A patch of leucines, prolines and exposed backbone asks two things of a binder: cover the greasy side chains, and find partners for polar groups that lose their water. The target here, a YlxR domain-containing protein from the Terrabacteria group, spreads such a patch across strands, loops and a helix.

The target sequence: MKHVPLRMCVACRKRRPKGELLRVVLTEGGFLLDPTGKLPGRGAYVCPDNPDCWTEKKLRRFAGGRAKALSEALMAHLGGKDGQNTHLPAG

The starting binder, a nanobody: QVQLVESGGGLVQAGGSLRLSCAASGSISRYTLMGWYRQAPGKQRELVAAINSAGVTVYADSVKGRFTLSRDNAKNTVYLQMNSLKPEDTAVYYCNVATRREYWGQGTQVTVSS

Here is the predicted structure of the unmutated complex.
């Protein structure tokens, strides 16, 4: 079998193929969402298809005091149809 | 639908400075990452710098200490201050907005002469 790189989601801890996960880059100033996988730096991974993985509580073990900010960023990036975290699109 | 308006490119001599700007408009009221990529002739497009709405930034190693990316959230605009320019910085610079989709500007030429 050919090797497929696996990574663990930091919220639910399931291992999935790397390409199925949203990369998050750790910087001295905080987290950056890296949907293309091209940003430099250390990466962590989150399920982009499971909203339970974007909650502050699920992210606290990984992100500590930055879990709220990471949760808000994930919900803004992954929630809604046009990047909004609501069913009332701006249009 | 996000529309991007880039400005600020041009010709400058080595050691000089330029400031690029990119204003985002359209139906997106929330986005997490804006930045700049560049592509020189015969090379692949590469990241220059990216910034989120909280001001967290990342820079390519080749521009650290010379380029500064900043963001005006009220105007949905990012500014790339490019100092100490070198001939190897010559490229087309593209604004990029990454939400659930990627949006790209048309590109602005930066040319640094010896």
């Amino acid at each position: 079998m050919k090797h497929v790189p696996l990574r663990m989601c930091v919220a639910c801890r399931k291992r999935r193929p790397k390409g199925e996960l949203l990369r998050v880059v750790l910087t001295e100033g905080g987290f950056l969402l890296d949907p293309t996988g091209k940003l430099p730096g250390r990466g962590a991974y989150v399920c982009p298809d499971n909203p339970d993985c974007w909650t502050e509580k699920k992210l606290r073990r990984f992100a500590g005091g930055r879990a709220k900010a990471l949760s808000e960023a994930l919900m803004a990036h992954l929630g809604g149809k046009d990047g909004q975290n609501t069913h009332l699109p701006a249009g | 639908q996000v529309q991007l308006v880039e400005s600020g490119g041009g010709l400058v001599q080595a050691g000089g400075s330029l400031r690029l700007s990119c204003a985002a408009s359209g139906s997106i009221s929330r986005y997490t990452l804006m930045g700049w990529y560049r592509q020189a002739p015969g090379k692949q497009r590469e990241l220059v710098a990216a910034i989120n709405s909280a001001g967290v930034t990342v820079y390519a190693d080749s521009v650290k200490g010379r380029f500064t990316l900043s963001r005006d959230n009220a105007k949905n605009t990012v500014y790339l201050q490019m100092n100490s320019l070198k001939p190897e910085d010559t490229a087309v610079y593209y604004c990029n907005v990454a939400t659930r989709r990627e949006y790209w500007g048309q590109g602005t030429q930066v040319t640094v002469s010896s």

Every structure and outcome below is computed, and nothing has been measured in a lab. Numbering runs sequentially along each chain, without an antibody scheme. Mutations are always in the binder, and each design builds on the best design so far.

The first design combines T32Y in CDR1 with T99S in CDR3. T32 has no consistent partner, while the backbone of T99 hydrogen-bonds to target H77. Modeling suggests that the binder gains a great deal of affinity, and both mutations carry forward. Y32 only grazes target L88, and S99 target P35 and H77. But the binder repositions, and its G26 and I28 pair backbone to backbone with L88 and T86 in the target's tail. That may explain the gain, though neither mutation can be credited alone.

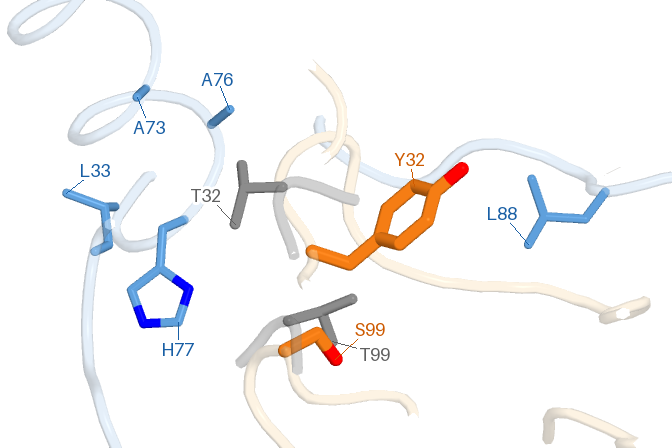
T32Y and T99S, with old side chains in gray, new ones in orange, and target L33, A73, A76, H77 and L88 in blue. Only one of the repeated predictions is pictured each time, with dashes for its possible hydrogen bonds; a bond that most other predictions lack is treated as absent in the text.

Next come L33V in CDR1 and N52I and V56N in CDR2. Binder L33 brushes target L32, L33 and L39; N52 hydrogen-bonds to the backbone of target F31; and V56 rests on target G29, G30 and L32. This variant is predicted to associate far less readily than the best design so far. No reliable pose emerges, so lost hydrogen bonding and poorer packing are only guesses.

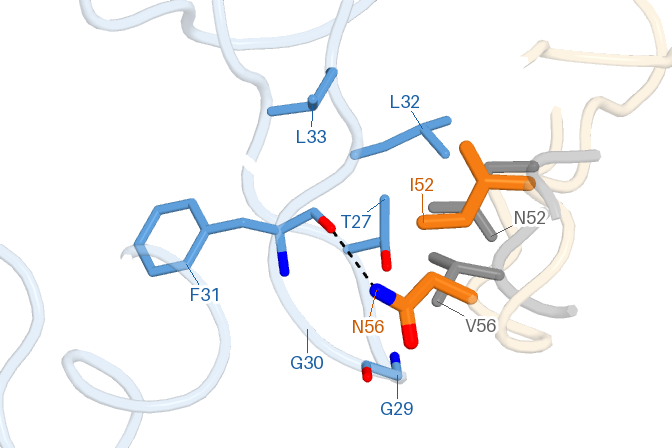
N52I and V56N with target T27 and G29 through L33.

Y32S and T57G alter two light contacts: Y32 with target L88, and CDR2's T57 with target T27 and L32. Affinity is estimated to be much lower. G57 keeps its faint contacts, but S32 has none, and the backbone bonds to the tail disappear. The tyrosine may help position CDR1, or the glycine may loosen CDR2.

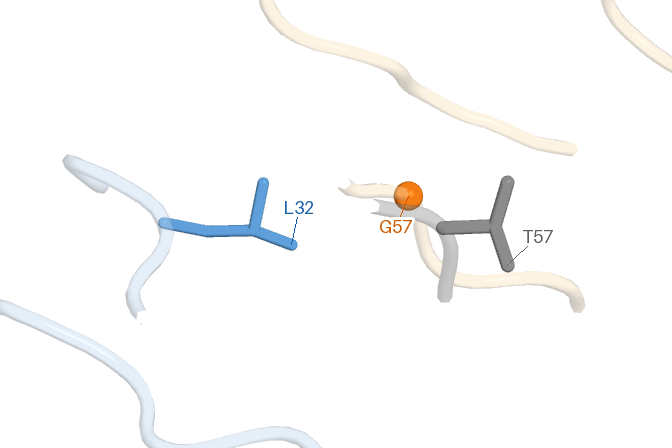
T57G with target L32.

G26M, S29P and Y31R all fall in CDR1. G26 pairs with target L88, and S29 skims target A76 and the tail. Y31 lies against target L33, A73, A76 and H77 and hydrogen-bonds to that leucine's backbone. Given these mutations, the variant is expected to fall far short in binding. Its placement is uncertain; proline could distort the loop, and arginine may suit the tyrosine's largely nonpolar seat poorly.

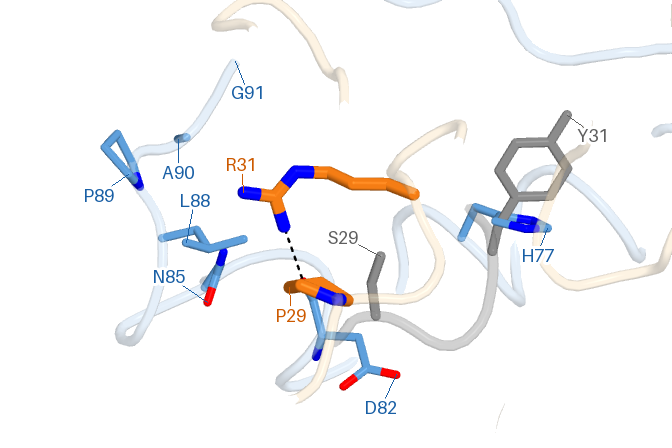
S29P and Y31R with target residues including H77, N85 and L88.

G26E and Y31V revisit the glycine at the tail and the tyrosine against the helix. The prediction is that they leave the binder holding on much less tightly. Again there is no trustworthy pose, but valine lacks tyrosine's reach and hydroxyl, and glutamate lacks glycine's backbone freedom, so either could contribute.

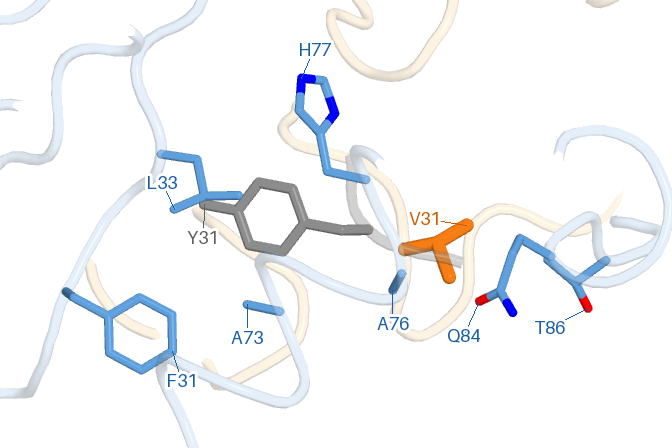
Y31V, laid onto the earlier design's pose, with target residues including L33, A73, A76 and H77.

Another design joins Y31L and Y32P to E102S in CDR3. The tyrosines meet the target's helix and tail, respectively, and E102 leans on target T36. Modeling points to a large loss of affinity. The complex is too uncertain to interpret, though stripping both rings from CDR1 while adding a proline plausibly reshapes it.

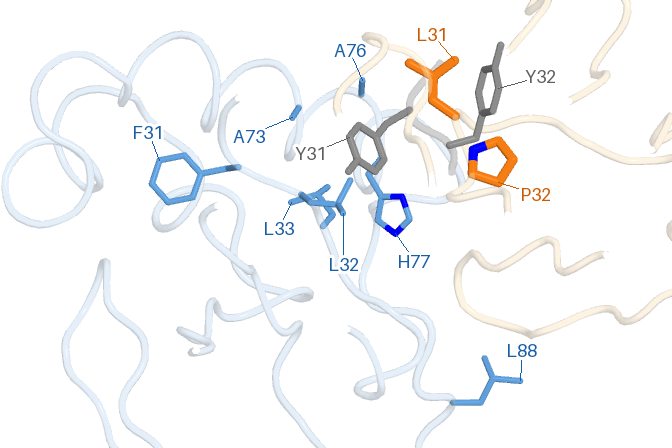
Y31L and Y32P with target residues including L33, H77 and L88.

R30Y with Y31H changes the helix-facing tyrosine and its neighbor, which contacts target A76 and pairs with the backbone of target Q84. The variant is predicted to associate much less readily. Neither new residue holds a lasting contact, and the binder's framework Y37 leaves target K38. Simply having rings here appears insufficient.

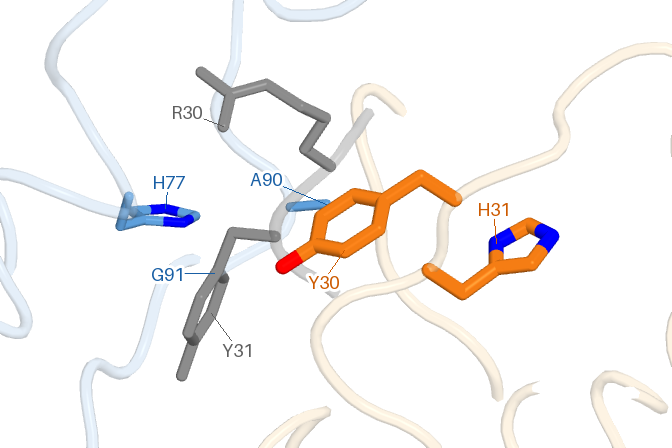
R30Y and Y31H with target H77, A90 and G91, the old binder laid onto the new pose.

I28Y enlarges a CDR1 residue that pairs with target T86 and sits against target L88. Its affinity is estimated to be far below that of the best design so far. Y28 merely brushes target T86, and the binder moves, losing its backbone bonds to the tail while its Y32 finds target L33. The ring may fit poorly where isoleucine sat.

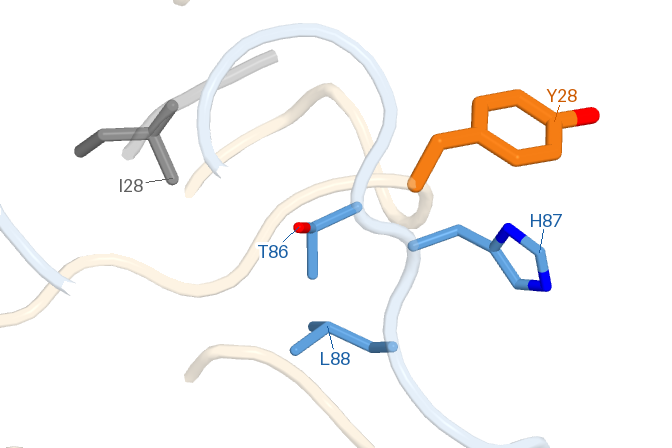
I28Y with target T86, H87 and L88, the old binder laid onto the new pose.

I28S makes the same tail-contacting residue small and polar. This variant is expected to fall well short too. S28 finds no stable partner, and the binder shifts with the same gains and losses elsewhere. Since both larger and smaller replacements fare badly, isoleucine's branched, nonpolar shape probably helps hold this arrangement.

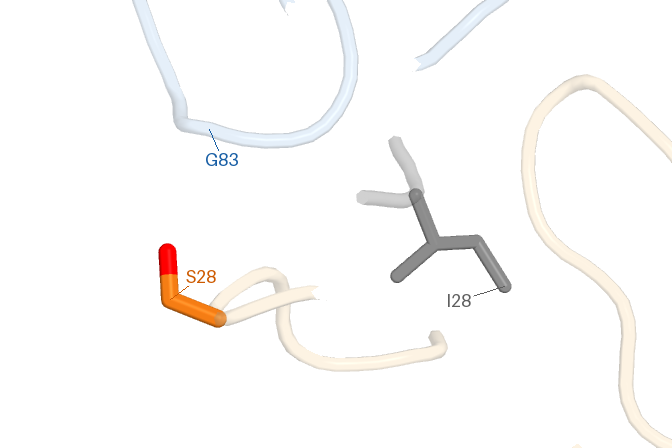
I28S with target G83, the old binder laid onto the new pose.

V58I adds one carbon to a CDR2 side chain resting on target L32 and P40. In the prediction, it leaves the binder binding more tightly, and it joins the best design so far. I58 keeps both contacts and also reaches target T27 and L39, probably filling this mostly hydrophobic patch more completely.

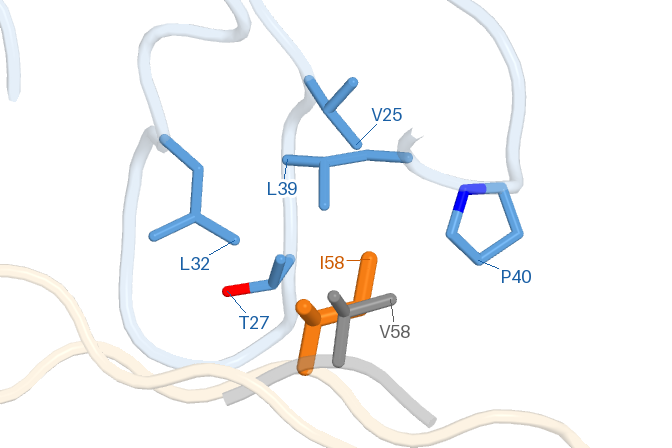
V58I with target V25, T27, L32, L39 and P40.

R30G, N52D and R100K place a mutation in each CDR. At this stage R30 lies against target A76, N52 lies against target L32, and R100 hydrogen-bonds to the backbone of target H77 and G79. Modeling suggests a gain in affinity, and all three are kept. Binder G30 just grazes target A76, D52 stays on target L32, K100 rests on target H77, and binder L33 settles onto target L32. That added packing may help, but the contacts offer no clear explanation or single cause.

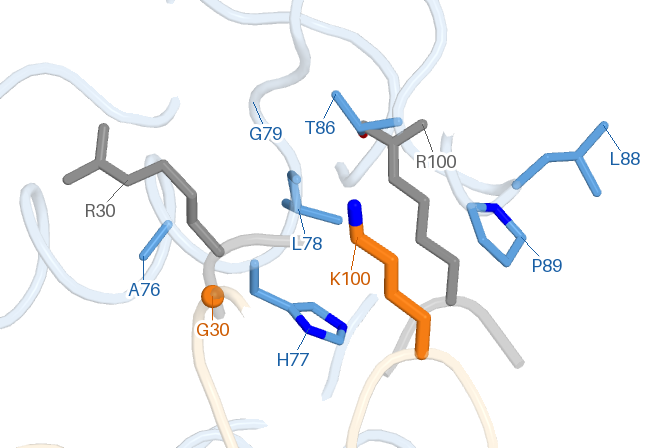
R30G and R100K with target residues including A76, H77 and G79.

Y31H now comes with K100R. Y31 still bridges target L33 and the helix, and K100 touches target H77. The variant is predicted to associate far less readily than the best design so far. H31 keeps the packing but loses the hydrogen bond, R100 bonds to the backbone of target H77, and binder L33 leaves target L32. Histidine may be too short to replace the hydroxyl's bond, although the arginine could share the blame.

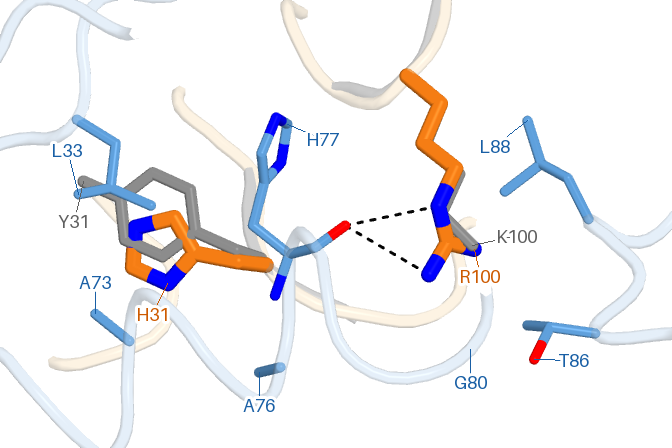
Y31H and K100R with target residues including L33, A73, A76 and H77.

L33D replaces the binder leucine lying against target L32 and L39. Affinity is estimated to drop sharply. D33 only skims target L33, and the binder shifts, picking up tail contacts. The likely reason is that a carboxylate is costly to bury among leucines and cannot replace their nonpolar partner.

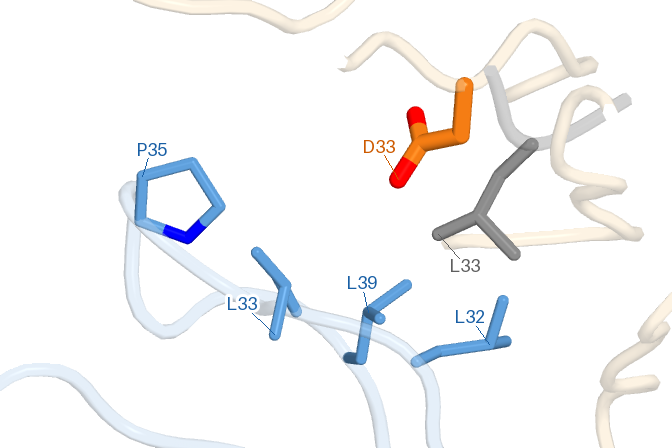
Binder L33D with target L32, L33, P35 and L39.

I58A with K100R changes the isoleucine covering target T27, L32, L39 and P40, and the lysine on target H77. The variant is expected to fall short of the best design so far in binding. A58 scarcely reaches its patch and binder L33 slips off target L32, while R100 bonds to target H77 and backbone pairing with the tail returns. Lost hydrophobic packing plausibly outweighs those bonds, in keeping with V58I, though the two mutations are not separated.

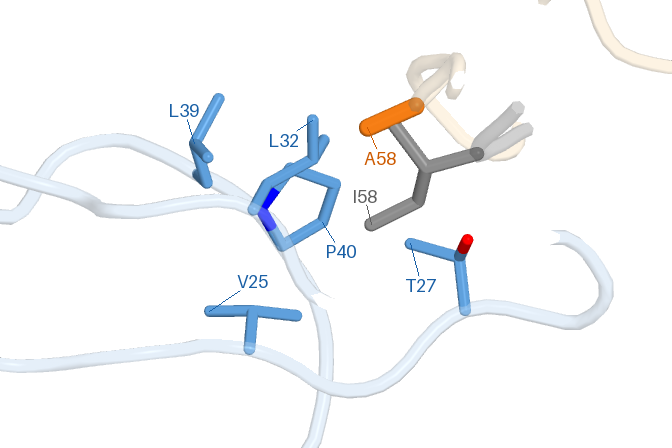
I58A with target V25, T27, L32, L39 and P40.

Y31F and V56T remove one hydroxyl and add another. Y31 bonds to the backbone of target L33, and V56 covers target G29, G30 and L32. Together they are predicted to leave the binder binding much less tightly. In a shifted pose, F31 touches target L33 and H77 and bonds to the latter through its backbone, but the tyrosine's hydrogen bond is gone. T56 keeps only target L32. Either loss could matter.

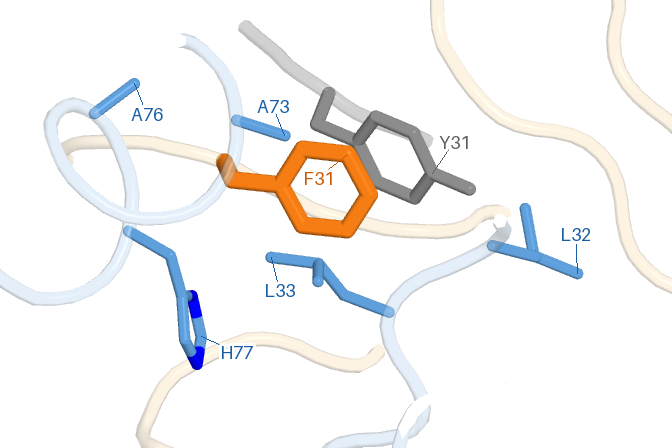
Y31F with target L32, L33, A73, A76 and H77.

E102L replaces a glutamate that leans on target T36 and now forms a salt bridge with target K38. Modeling suggests that the binder loses considerable affinity. L102 still meets target T36, but the salt bridge vanishes and binder K100 leaves target H77. The charge seems to supply something that packing cannot.

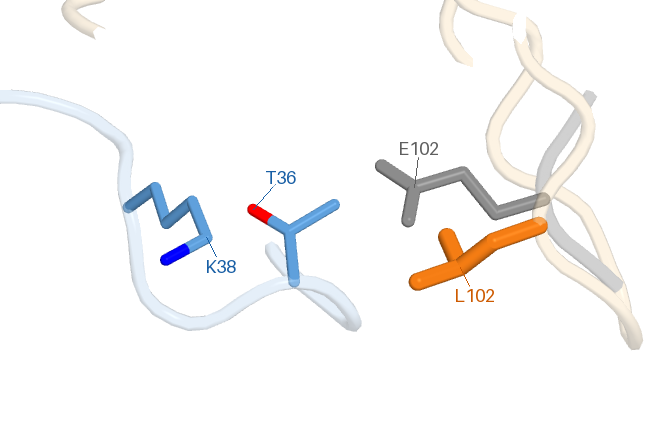
E102L with target T36 and K38.

The best design overall carries R30G, T32Y, N52D, V58I, T99S and R100K. It is predicted to bind far better than the starting nanobody, with a confidently modeled interface.

Its sequence: QVQLVESGGGLVQAGGSLRLSCAASGSISGYYLMGWYRQAPGKQRELVAAIDSAGVTIYADSVKGRFTLSRDNAKNTVYLQMNSLKPEDTAVYYCNVASKREYWGQGTQVTVSS

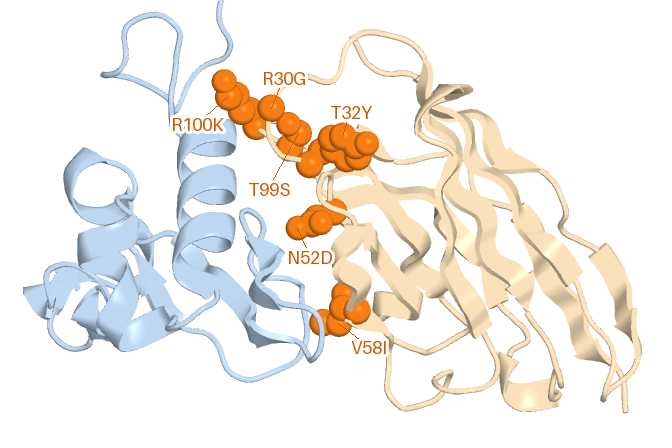
The final complex, with the target in pale blue, the binder in pale orange and side chains that differ from the start as orange spheres.

For this target, the predictions favor a well-fitted hydrophobic cover over its L32, L39 and P40, supplied by binder L33, V56, I58 and framework L47. Isoleucine beats valine at binder position 58, and aspartate at 33 is strongly disfavored. Against the helix they favor binder Y31, whose ring packs while its hydroxyl reaches the target's backbone. Every design replacing it fares far worse, though each also carries other mutations.

Around that core, they favor a negative charge at binder position 102 facing target K38, with binder Y37 packed on the same lysine and K100 on target H77. Binder I28 is preferred to tyrosine or serine, and Y32, which arrives with T99S, seems worth keeping. Backbone bonds to the tail accompany the early gain, but they are not among the final design's main contacts, and the predictions advise against trading hydrophobic packing to regain them.